Interviewer: What surface of the target does the binder cover?

Designer: The target is a histidine kinase from Nostocaceae, possibly just one domain. The binder, a nanobody, covers a helix, a neighboring strand and the loop after it. All the structures and binding changes here come from computation, not measurement.

Interviewer: The target sequence is: MGSSHIDLILDKLTALGQEIRNKLSNIRDLTEKMAVTPILQKGLDIGIKTTLEELVNSGKLTLQVITEIQPLQEPQFNSIWIEHREEIYRFFREALNNVIQHAQPPHGTATQVFVSLEQQGDKCTLVIANDGAILASTYRPKKGGYGTKIMDTIANELLDGVWEISVLPNGEVRVTLSWHLPN

The starting nanobody is: QVQLQESGGGLVQAGGSLRLSCAASGRTFSIDIMGWFRQAPGKEREFVATISWSLGSTYYTDSVKGRFTISRDNAKNTVYLQMNSLKPDDTAVYYCAASNIIPNEPLREAYVNYWGQGTQVTVSS

Predicted complex (target, then binder):
């Protein structure tokens, strides 16, 4: 009786200890992800605008930057969204780096870049577009292709993620990512 | 649509100070830079000062450097122009201006998307 009762108490204390460790691990993971990309802490919209201005101020982005960046109804304290936001920001950085490396002088002829972020219901759309028609290597973006694997990977991690790249008749190069916010 | 409303203009003696305010309403997320232009009687409208919305980067025309300070309150969607050591040459209608361009140079009038109605500043000798 005493030994069996003590074993039951020890089992309950062990289970409680496990639950506490699991909660601490979740808090640590969430904190580390937020600390890794501090520019996103006030929202994706603010992070994108701040990044654009920093690149302009440093001279890395020399194009005229025009924006239409709507704040999203971002889920609060949602670990899925925190992960998705990181990937969307990575997509934005990759698309913008392609503009810097290939569309802006001296390597291209672009004069403007347009960045927009919009939300209709749960659906969100990010656009990065420029007025220069120089695409580096990927006129045939498709899922599984070498030049598009990072874009495909990011889109596949999002809720209903879809991305496209196109050259419009006026020479505009347009990169689009759409997804749904998690509930 | 963004609406801009100026306030704080008036009459002041040379050497005095005024503080202009401009409150933005409507689709204020469309603003990346705000600031002030001015137009003296018989002259073209000229750039005075701007401040960027994200980093707070400031630009001033040479004639106001050291005397004017632009600042903002993002929570109120408001920009301020503190004007010190005022001179008669500062007499003008001051217009609030806003644009959706990330700034890399002083804002040109052609790139202004939204204007206020203007507020009169008069500096007497």
């Amino acid at each position: 009786m005493g030994s069996s009762h003590i074993d039951l108490i020890l089992d309950k204390l062990t289970a409680l200890g496990q639950e506490i460790r699991n909660k601490l691990s979740n808090i640590r993971d969430l904190t580390e992800k937020m600390a890794v990309t501090p520019i996103l802490q006030k929202g994706l919209d603010i992070g994108i605008k701040t990044t654009l201005e920093e690149l302009v101020n440093s001279g890395k982005l020399t194009l005229q930057v025009i924006t239409e960046i709507q704040p999203l109804q971002e889920p609060q304290f949602n670990s899925i969204w925190i992960e998705h936001r990181e990937e969307i920001y990575r997509f934005f950085r990759e698309a913008l780096n392609n503009v810097i490396q290939h569309a802006q002088p001296p390597h291209g002829t672009a004069t403007q870049v347009f960045v927009s972020l919009e939300q209709q219901g749960d659906k969100c759309t990010l656009v990065i577009a420029n007025d220069g028609a120089i695409l580096a290597s990927t006129y045939r973006p498709k899922k599984g292709g070498y030049g598009t694997k990072i874009m495909d990977t990011i889109a596949n991690e999002l809720l209903d993620g879809v991305w496209e790249i196109s050259v419009l008749p006026n020479g505009e190069v347009r990169v689009t990512l759409s997804w749904h916010l998690p509930n | 649509q963004v609406q801009l409303q100026e306030s704080g203009g008036g009459l002041v003696q040379a050497g005095g100070s005024l503080r202009l305010s401009c409150a933005a309403s409507g689709r204020t997320f469309s603003i990346d830079i705000m600031g002030w232009f001015r137009q003296a009687p018989g002259k073209e409208r000229e750039f005075v000062a701007t401040i960027s919305w994200s980093l707070g980067s400031t630009y001033y025309t040479d004639s106001v450097k050291g005397r004017f300070t632009i600042s903002r309150d993002n929570a109120k969607n408001t920009v301020y122009l503190q004007m010190n050591s005022l001179k008669p040459d500062d007499t003008a209608v001051y217009y609030c201006a806003a644009s959706n361009i990330i700034p890399n140079e002083p804002l040109r009038e052609a790139y202004v998307n939204y204007w206020g109605q203007g507020t009169q500043v008069t500096v007497s000798s």

Numbering runs sequentially along each chain, and each design modifies the best so far, the template. What does P103L do?

Designer: Pro103, in the binder's CDR3, only grazes the target's Val56 and Asn57. With leucine, predicted binding is stronger, and this becomes the template. Leucine touches just as little, but the binder's Asn104 now packs against the target's Asn57, so removing proline may let the loop settle.

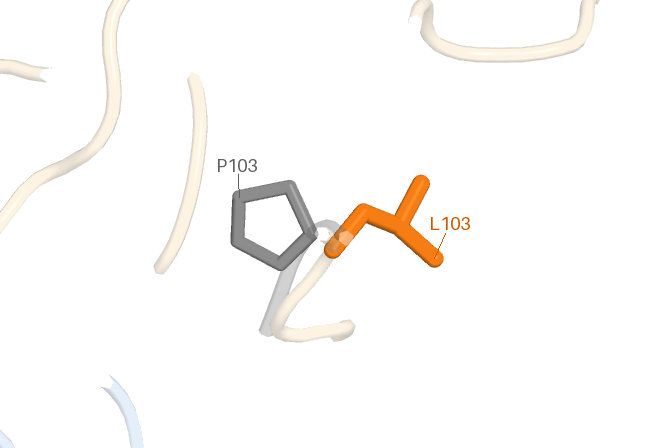
P103L, with no target residue near enough to draw; close-ups show old side chains in gray, new ones in orange and target residues in blue. The close-ups each come from a single predicted structure, whose polar contacts are dashed; a bond that most other predictions lack is treated as absent in the text.

Interviewer: What about D32Y/S54G/S57K?

Designer: Asp32 in CDR1 forms a salt bridge with the target's Lys49 and hydrogen-bonds to its Thr67. In CDR2, Ser54 contacts the target's Thr50 and Glu53, and Ser57 hydrogen-bonds to its Asn57. The design ranks far lower. Tyrosine bonds to Glu53 instead, and the binder's Phe29 loses its backbone bond to Lys49. The missing salt bridge is a plausible cause, though three residues change together.

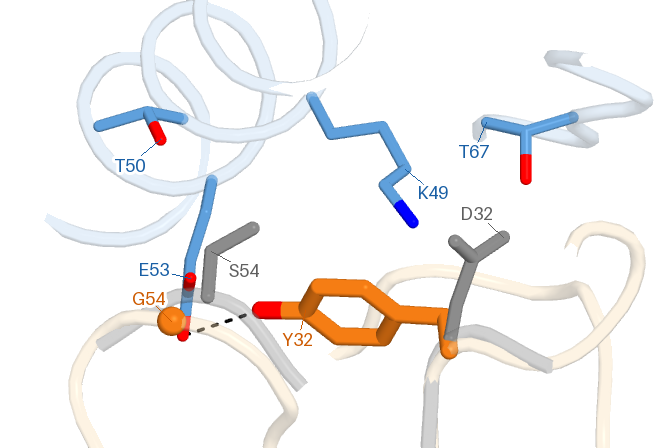
D32Y and S54G with target Lys49, Thr50, Glu53 and Thr67.

Interviewer: And S54W alone?

Designer: Ser54 rests on the target's Thr50, with its backbone bonded to Glu53. The replacement is predicted to weaken binding. Tryptophan keeps that bond but packs on Lys49 and Glu53 instead of Thr50, perhaps too bulky so close to the helix.

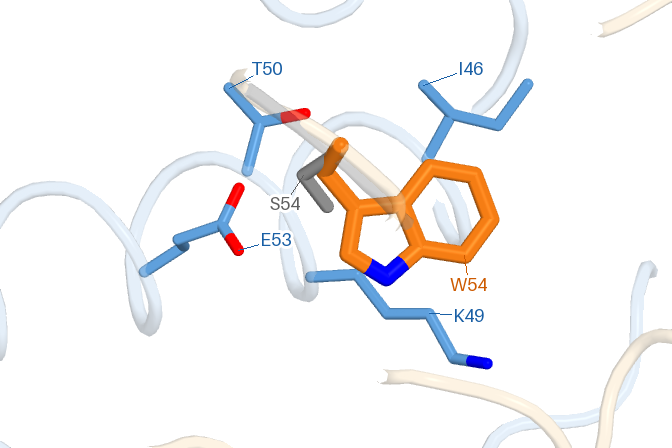
S54W with target Ile46, Lys49, Thr50 and Glu53.

Interviewer: How does F29Y/S57L/N100I fare?

Designer: Phe29 lies against the target's Ile69, Gln70 and Pro71, Ser57 bonds to its Asn57, and Asn100 in CDR3 makes two hydrogen bonds to its Thr67 backbone. The modelled interaction gets much weaker. Tyrosine preserves phenylalanine's contacts, while leucine and isoleucine merely pack on the target's Asn57 and Ile66. Trading hydrogen bonds for nonpolar contact may be the cost.

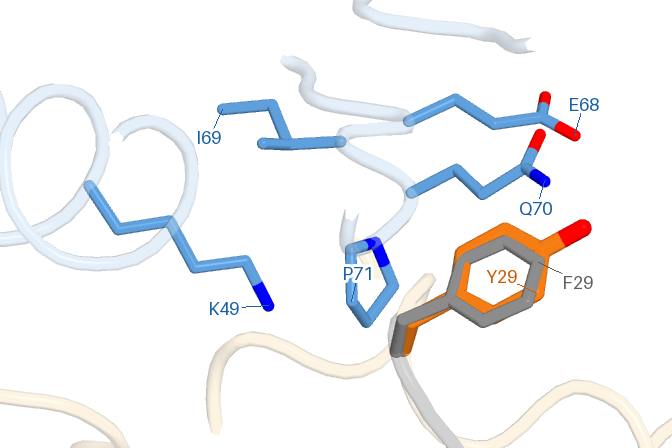
F29Y with target Lys49, Glu68, Ile69, Gln70 and Pro71.

Interviewer: What happens with S30N/L55G/Y111W?

Designer: Ser30 hydrogen-bonds to the target's Glu68, Leu55 contacts its Glu53 and Glu54, and Tyr111 brushes its Gln64. The combination is computed to be favorable and becomes the template. The new residues hardly touch the target, but the binder's Trp53 gains packing on Thr50, and both Trp53 and Ser54 gain bonds to Glu53 as Ser52 loses one. Glycine may let CDR2 reseat, although no replacement can be credited individually.

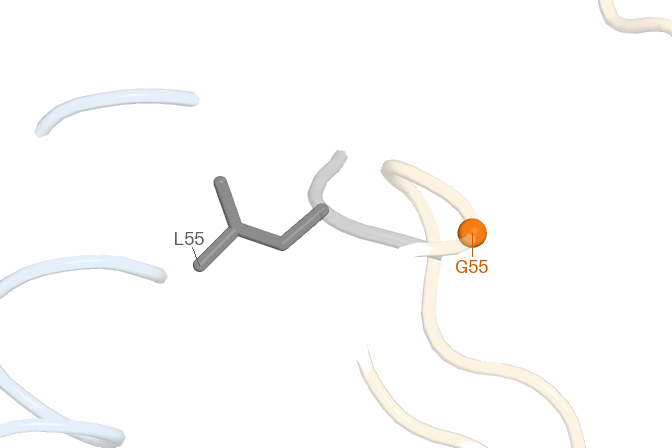
L55G, with the old binder laid onto the new pose and no target residue near enough to draw.

Interviewer: What does D32G do?

Designer: Asp32 still engages the target's Lys49 and Thr67. Without it, predicted binding is weaker. Glycine makes no lasting contact, and the binder's Ile31 loses its backbone bond to Lys49 too. The carboxylate probably ties CDR1 to both helix and strand.

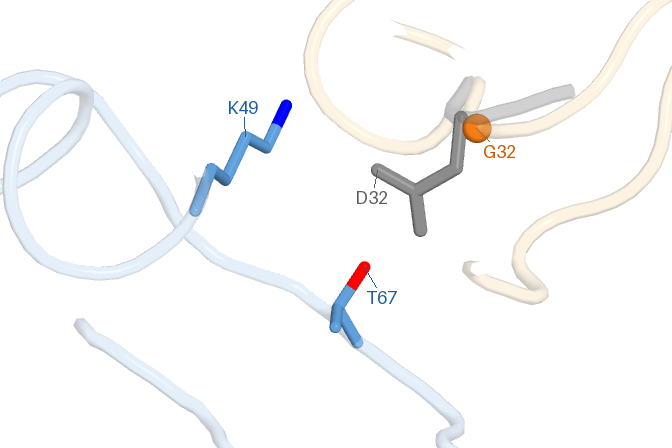
D32G with target Lys49 and Thr67.

Interviewer: And next door, I33T?

Designer: Ile33 has no steady contact with the target. This design ranks higher and is the new template. Threonine makes no steady contact either, but the binder's Trp53 now packs on the target's Glu53, suggesting an indirect effect on how CDR2 sits.

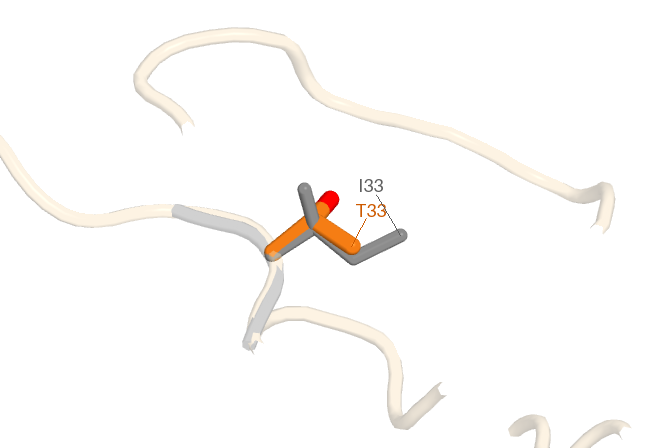
I33T, with no target residue near enough to draw.

Interviewer: What comes of S52R?

Designer: Ser52 in CDR2 now only skims the target's Glu53. Arginine is predicted to weaken binding greatly. It makes a salt bridge with Glu53 and a hydrogen bond to the target's Asn57, but the binder's Trp53 loses its contacts with Thr50 and Glu53. The long side chain apparently displaces something worth more than it adds.

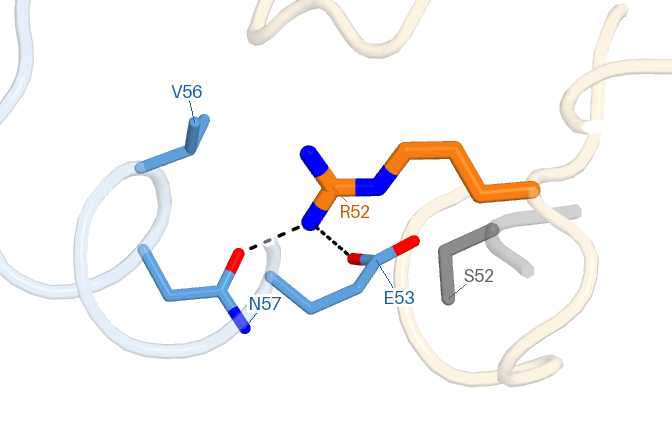
S52R with target Glu53, Val56 and Asn57.

Interviewer: How about F29E/W53E/L103I?

Designer: Phe29 packs on the target's Gln70 and Pro71, Trp53 covers its Ile46, Lys49, Thr50 and Glu53, and Leu103 grazes its Val56. The set is computed to be highly unfavorable. No reliable pose emerges, so the new contacts are unknown. Exchanging two aromatic rings for charges likely removes important packing.

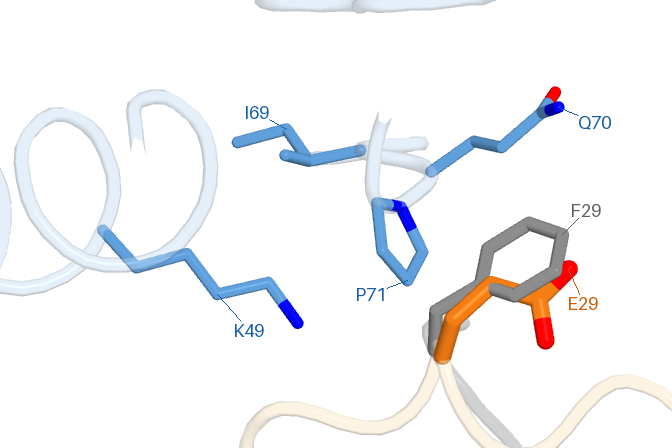
F29E with target Lys49, Ile69, Gln70 and Pro71.

Interviewer: And F29Y/S54F/I102G?

Designer: Phe29 sits on that same target loop, and Ser54 bonds twice to the target's Glu53. Ile102 packs between helix and strand, against the target's Leu52, Glu53, Val65 and Thr67, and pairs backbones with Val65. Predicted binding is far weaker, and the pose is uncertain. Glycine would leave that partly hydrophobic site empty, and phenylalanine could crowd the helix.

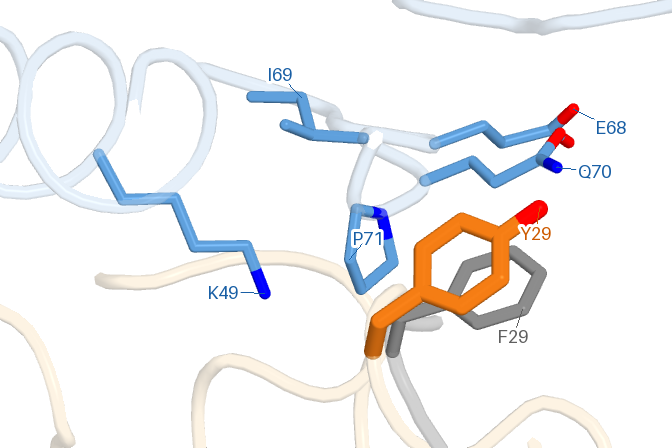
F29Y, laid onto the template's pose, with target Lys49, Glu68, Ile69, Gln70 and Pro71.

Interviewer: Where does I31T/S57D/L103F land?

Designer: Ile31's backbone bonds to the target's Lys49, while Ser57 and Leu103 lightly touch its Asn57 and Val56, respectively. It ranks much lower. Aspartate gains a bond to Asn57 and phenylalanine remains peripheral, but threonine loses contact, and the binder's Asp32 and Trp53 each lose some of theirs. Both CDR1 and CDR2 seem disturbed, with no single clear cause.

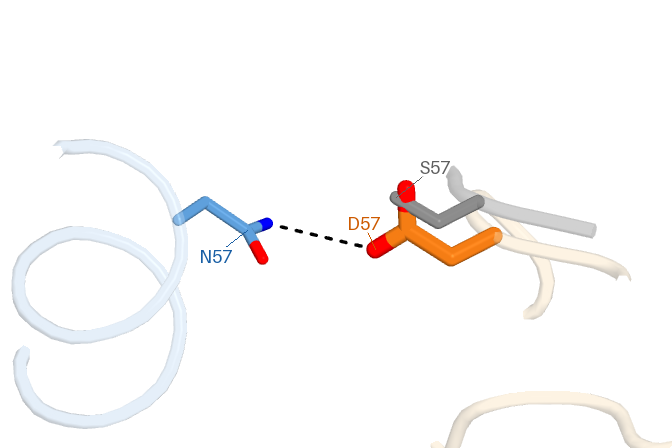
S57D with target Asn57.

Interviewer: What does N30D change?

Designer: Asn30 makes only glancing contact with the target's Glu68. Predicted binding is essentially unchanged, and the template keeps asparagine. Aspartate is equally marginal, presumably too loosely engaged for the like charges to matter.

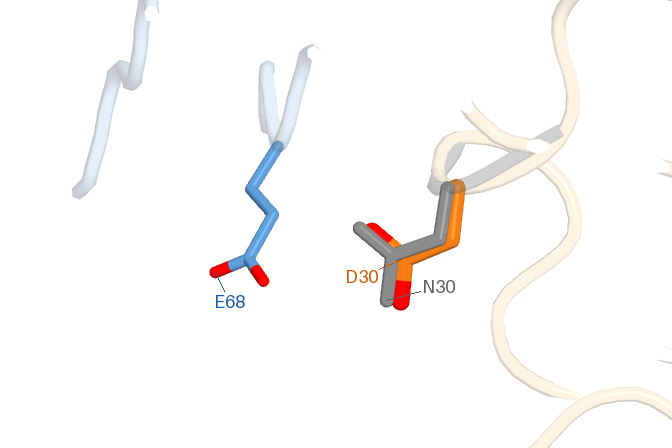
N30D with target Glu68.

Interviewer: What about N100R/I102V/W111K?

Designer: Asn100 pairs backbones with the target's Thr67, Ile102 fills the site between helix and strand, and Trp111 brushes the target's Gln64. The modelled interaction gets weaker. Arginine adds a salt bridge to the target's Glu68, and lysine barely reaches Gln64. Valine touches the target's Val56 but misses Leu52 and Thr67, while the binder's Phe29 and Asp32 lose hydrogen bonds. Those losses may outweigh the new charge pair.

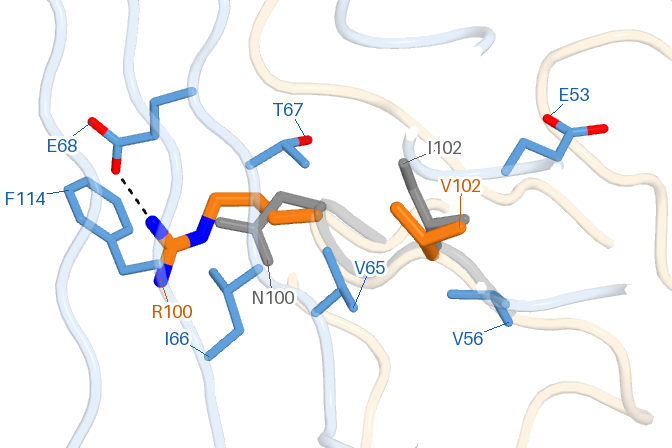
I102V and N100R with target Glu53, Val56, Val65, Ile66, Thr67, Glu68 and Phe114.

Interviewer: And S54E?

Designer: Ser54 bonds to the target's Glu53 through both backbone and hydroxyl. Glutamate is computed to be very unfavorable. Of those two bonds only the backbone one survives, and the binder's Phe29 loses its bond to Lys49. A longer, acidic side chain probably clashes with Glu53 in both size and charge.

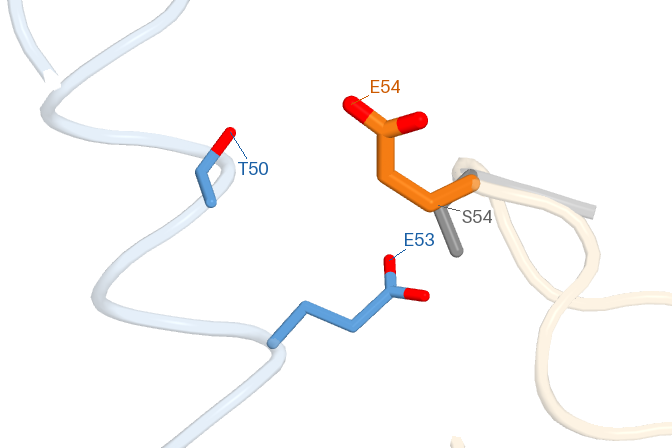
S54E with target Thr50 and Glu53.

Interviewer: How does D32N/S54N/I102D do?

Designer: Asp32 holds the target's Lys49, Ser54 its Glu53, and Ile102 the site around its Leu52 and Val65. Together the replacements are predicted to weaken binding severely. There is no dependable pose to inspect, but asparagine cannot form Asp32's salt bridge, and aspartate at 102 would put a charge among nonpolar groups.

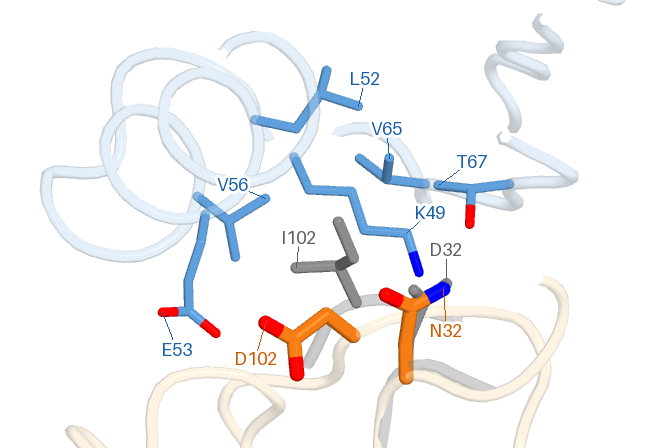
I102D and D32N, laid onto the template's pose, with target Lys49, Leu52, Glu53, Val56, Val65 and Thr67.

Interviewer: What does I31V do?

Designer: Ile31 contacts the target's Lys49 through its backbone. The design ranks about level, so the template stands. Valine loses that bond and only grazes Lys49, suggesting the bond is dispensable.

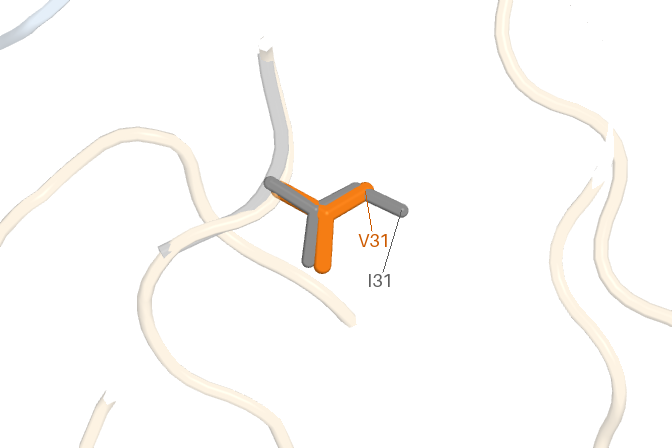
I31V, with no target residue near enough to draw.

Interviewer: And S57K by itself?

Designer: Ser57 scarcely reaches the target's Asn57. The modelled interaction stays about the same, and serine is retained. Lysine packs on Asn57 without evident benefit. That hints that the other two replacements drove the drop with D32Y/S54G/S57K, although the template has changed since.

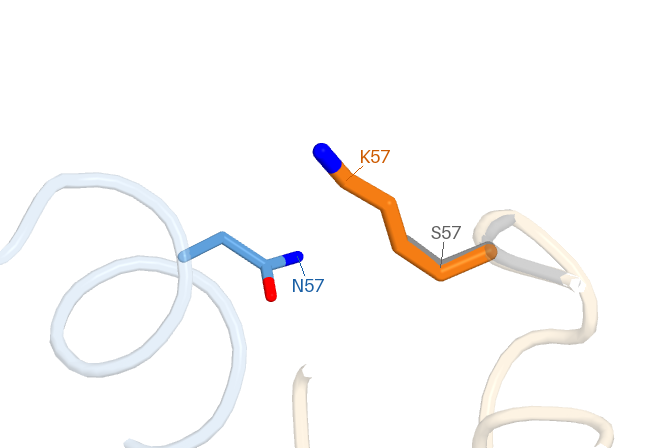
S57K with target Asn57.

Interviewer: Which design is best overall?

Designer: The one carrying S30N/I33T/L55G/P103L/Y111W. Its predicted binding is far stronger than the starting design's, and its interface is modelled with confidence. Its sequence is: QVQLQESGGGLVQAGGSLRLSCAASGRTFNIDTMGWFRQAPGKEREFVATISWSGGSTYYTDSVKGRFTISRDNAKNTVYLQMNSLKPDDTAVYYCAASNIILNEPLREAWVNYWGQGTQVTVSS

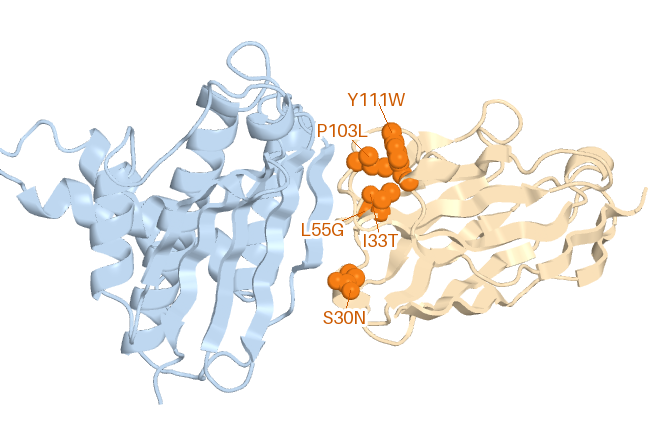
The final complex, with the target pale blue, the binder pale orange and side chains that differ from the start as orange spheres.

Interviewer: So what does this target want from a binder?

Designer: The predictions favor an acidic residue at binder position 32, bridging the target's Lys49 and Thr67, and a small hydroxyl side chain at 54 for its Glu53. They also favor keeping Trp53 against the helix, Phe29 on the target's loop, and Ile102 between helix and strand, with the backbones of 100 and 102 bonded to that strand. Those last preferences are less certain, since these positions change only in combinations.

The predicted gains come from residues that end up hardly touching the target, apparently by helping their neighbors fit. Avoid bulk or negative charge at 54, arginine at 52, losing the charge at 32, and shrinking or charging 102. A new salt bridge is unlikely to help if it costs established contacts.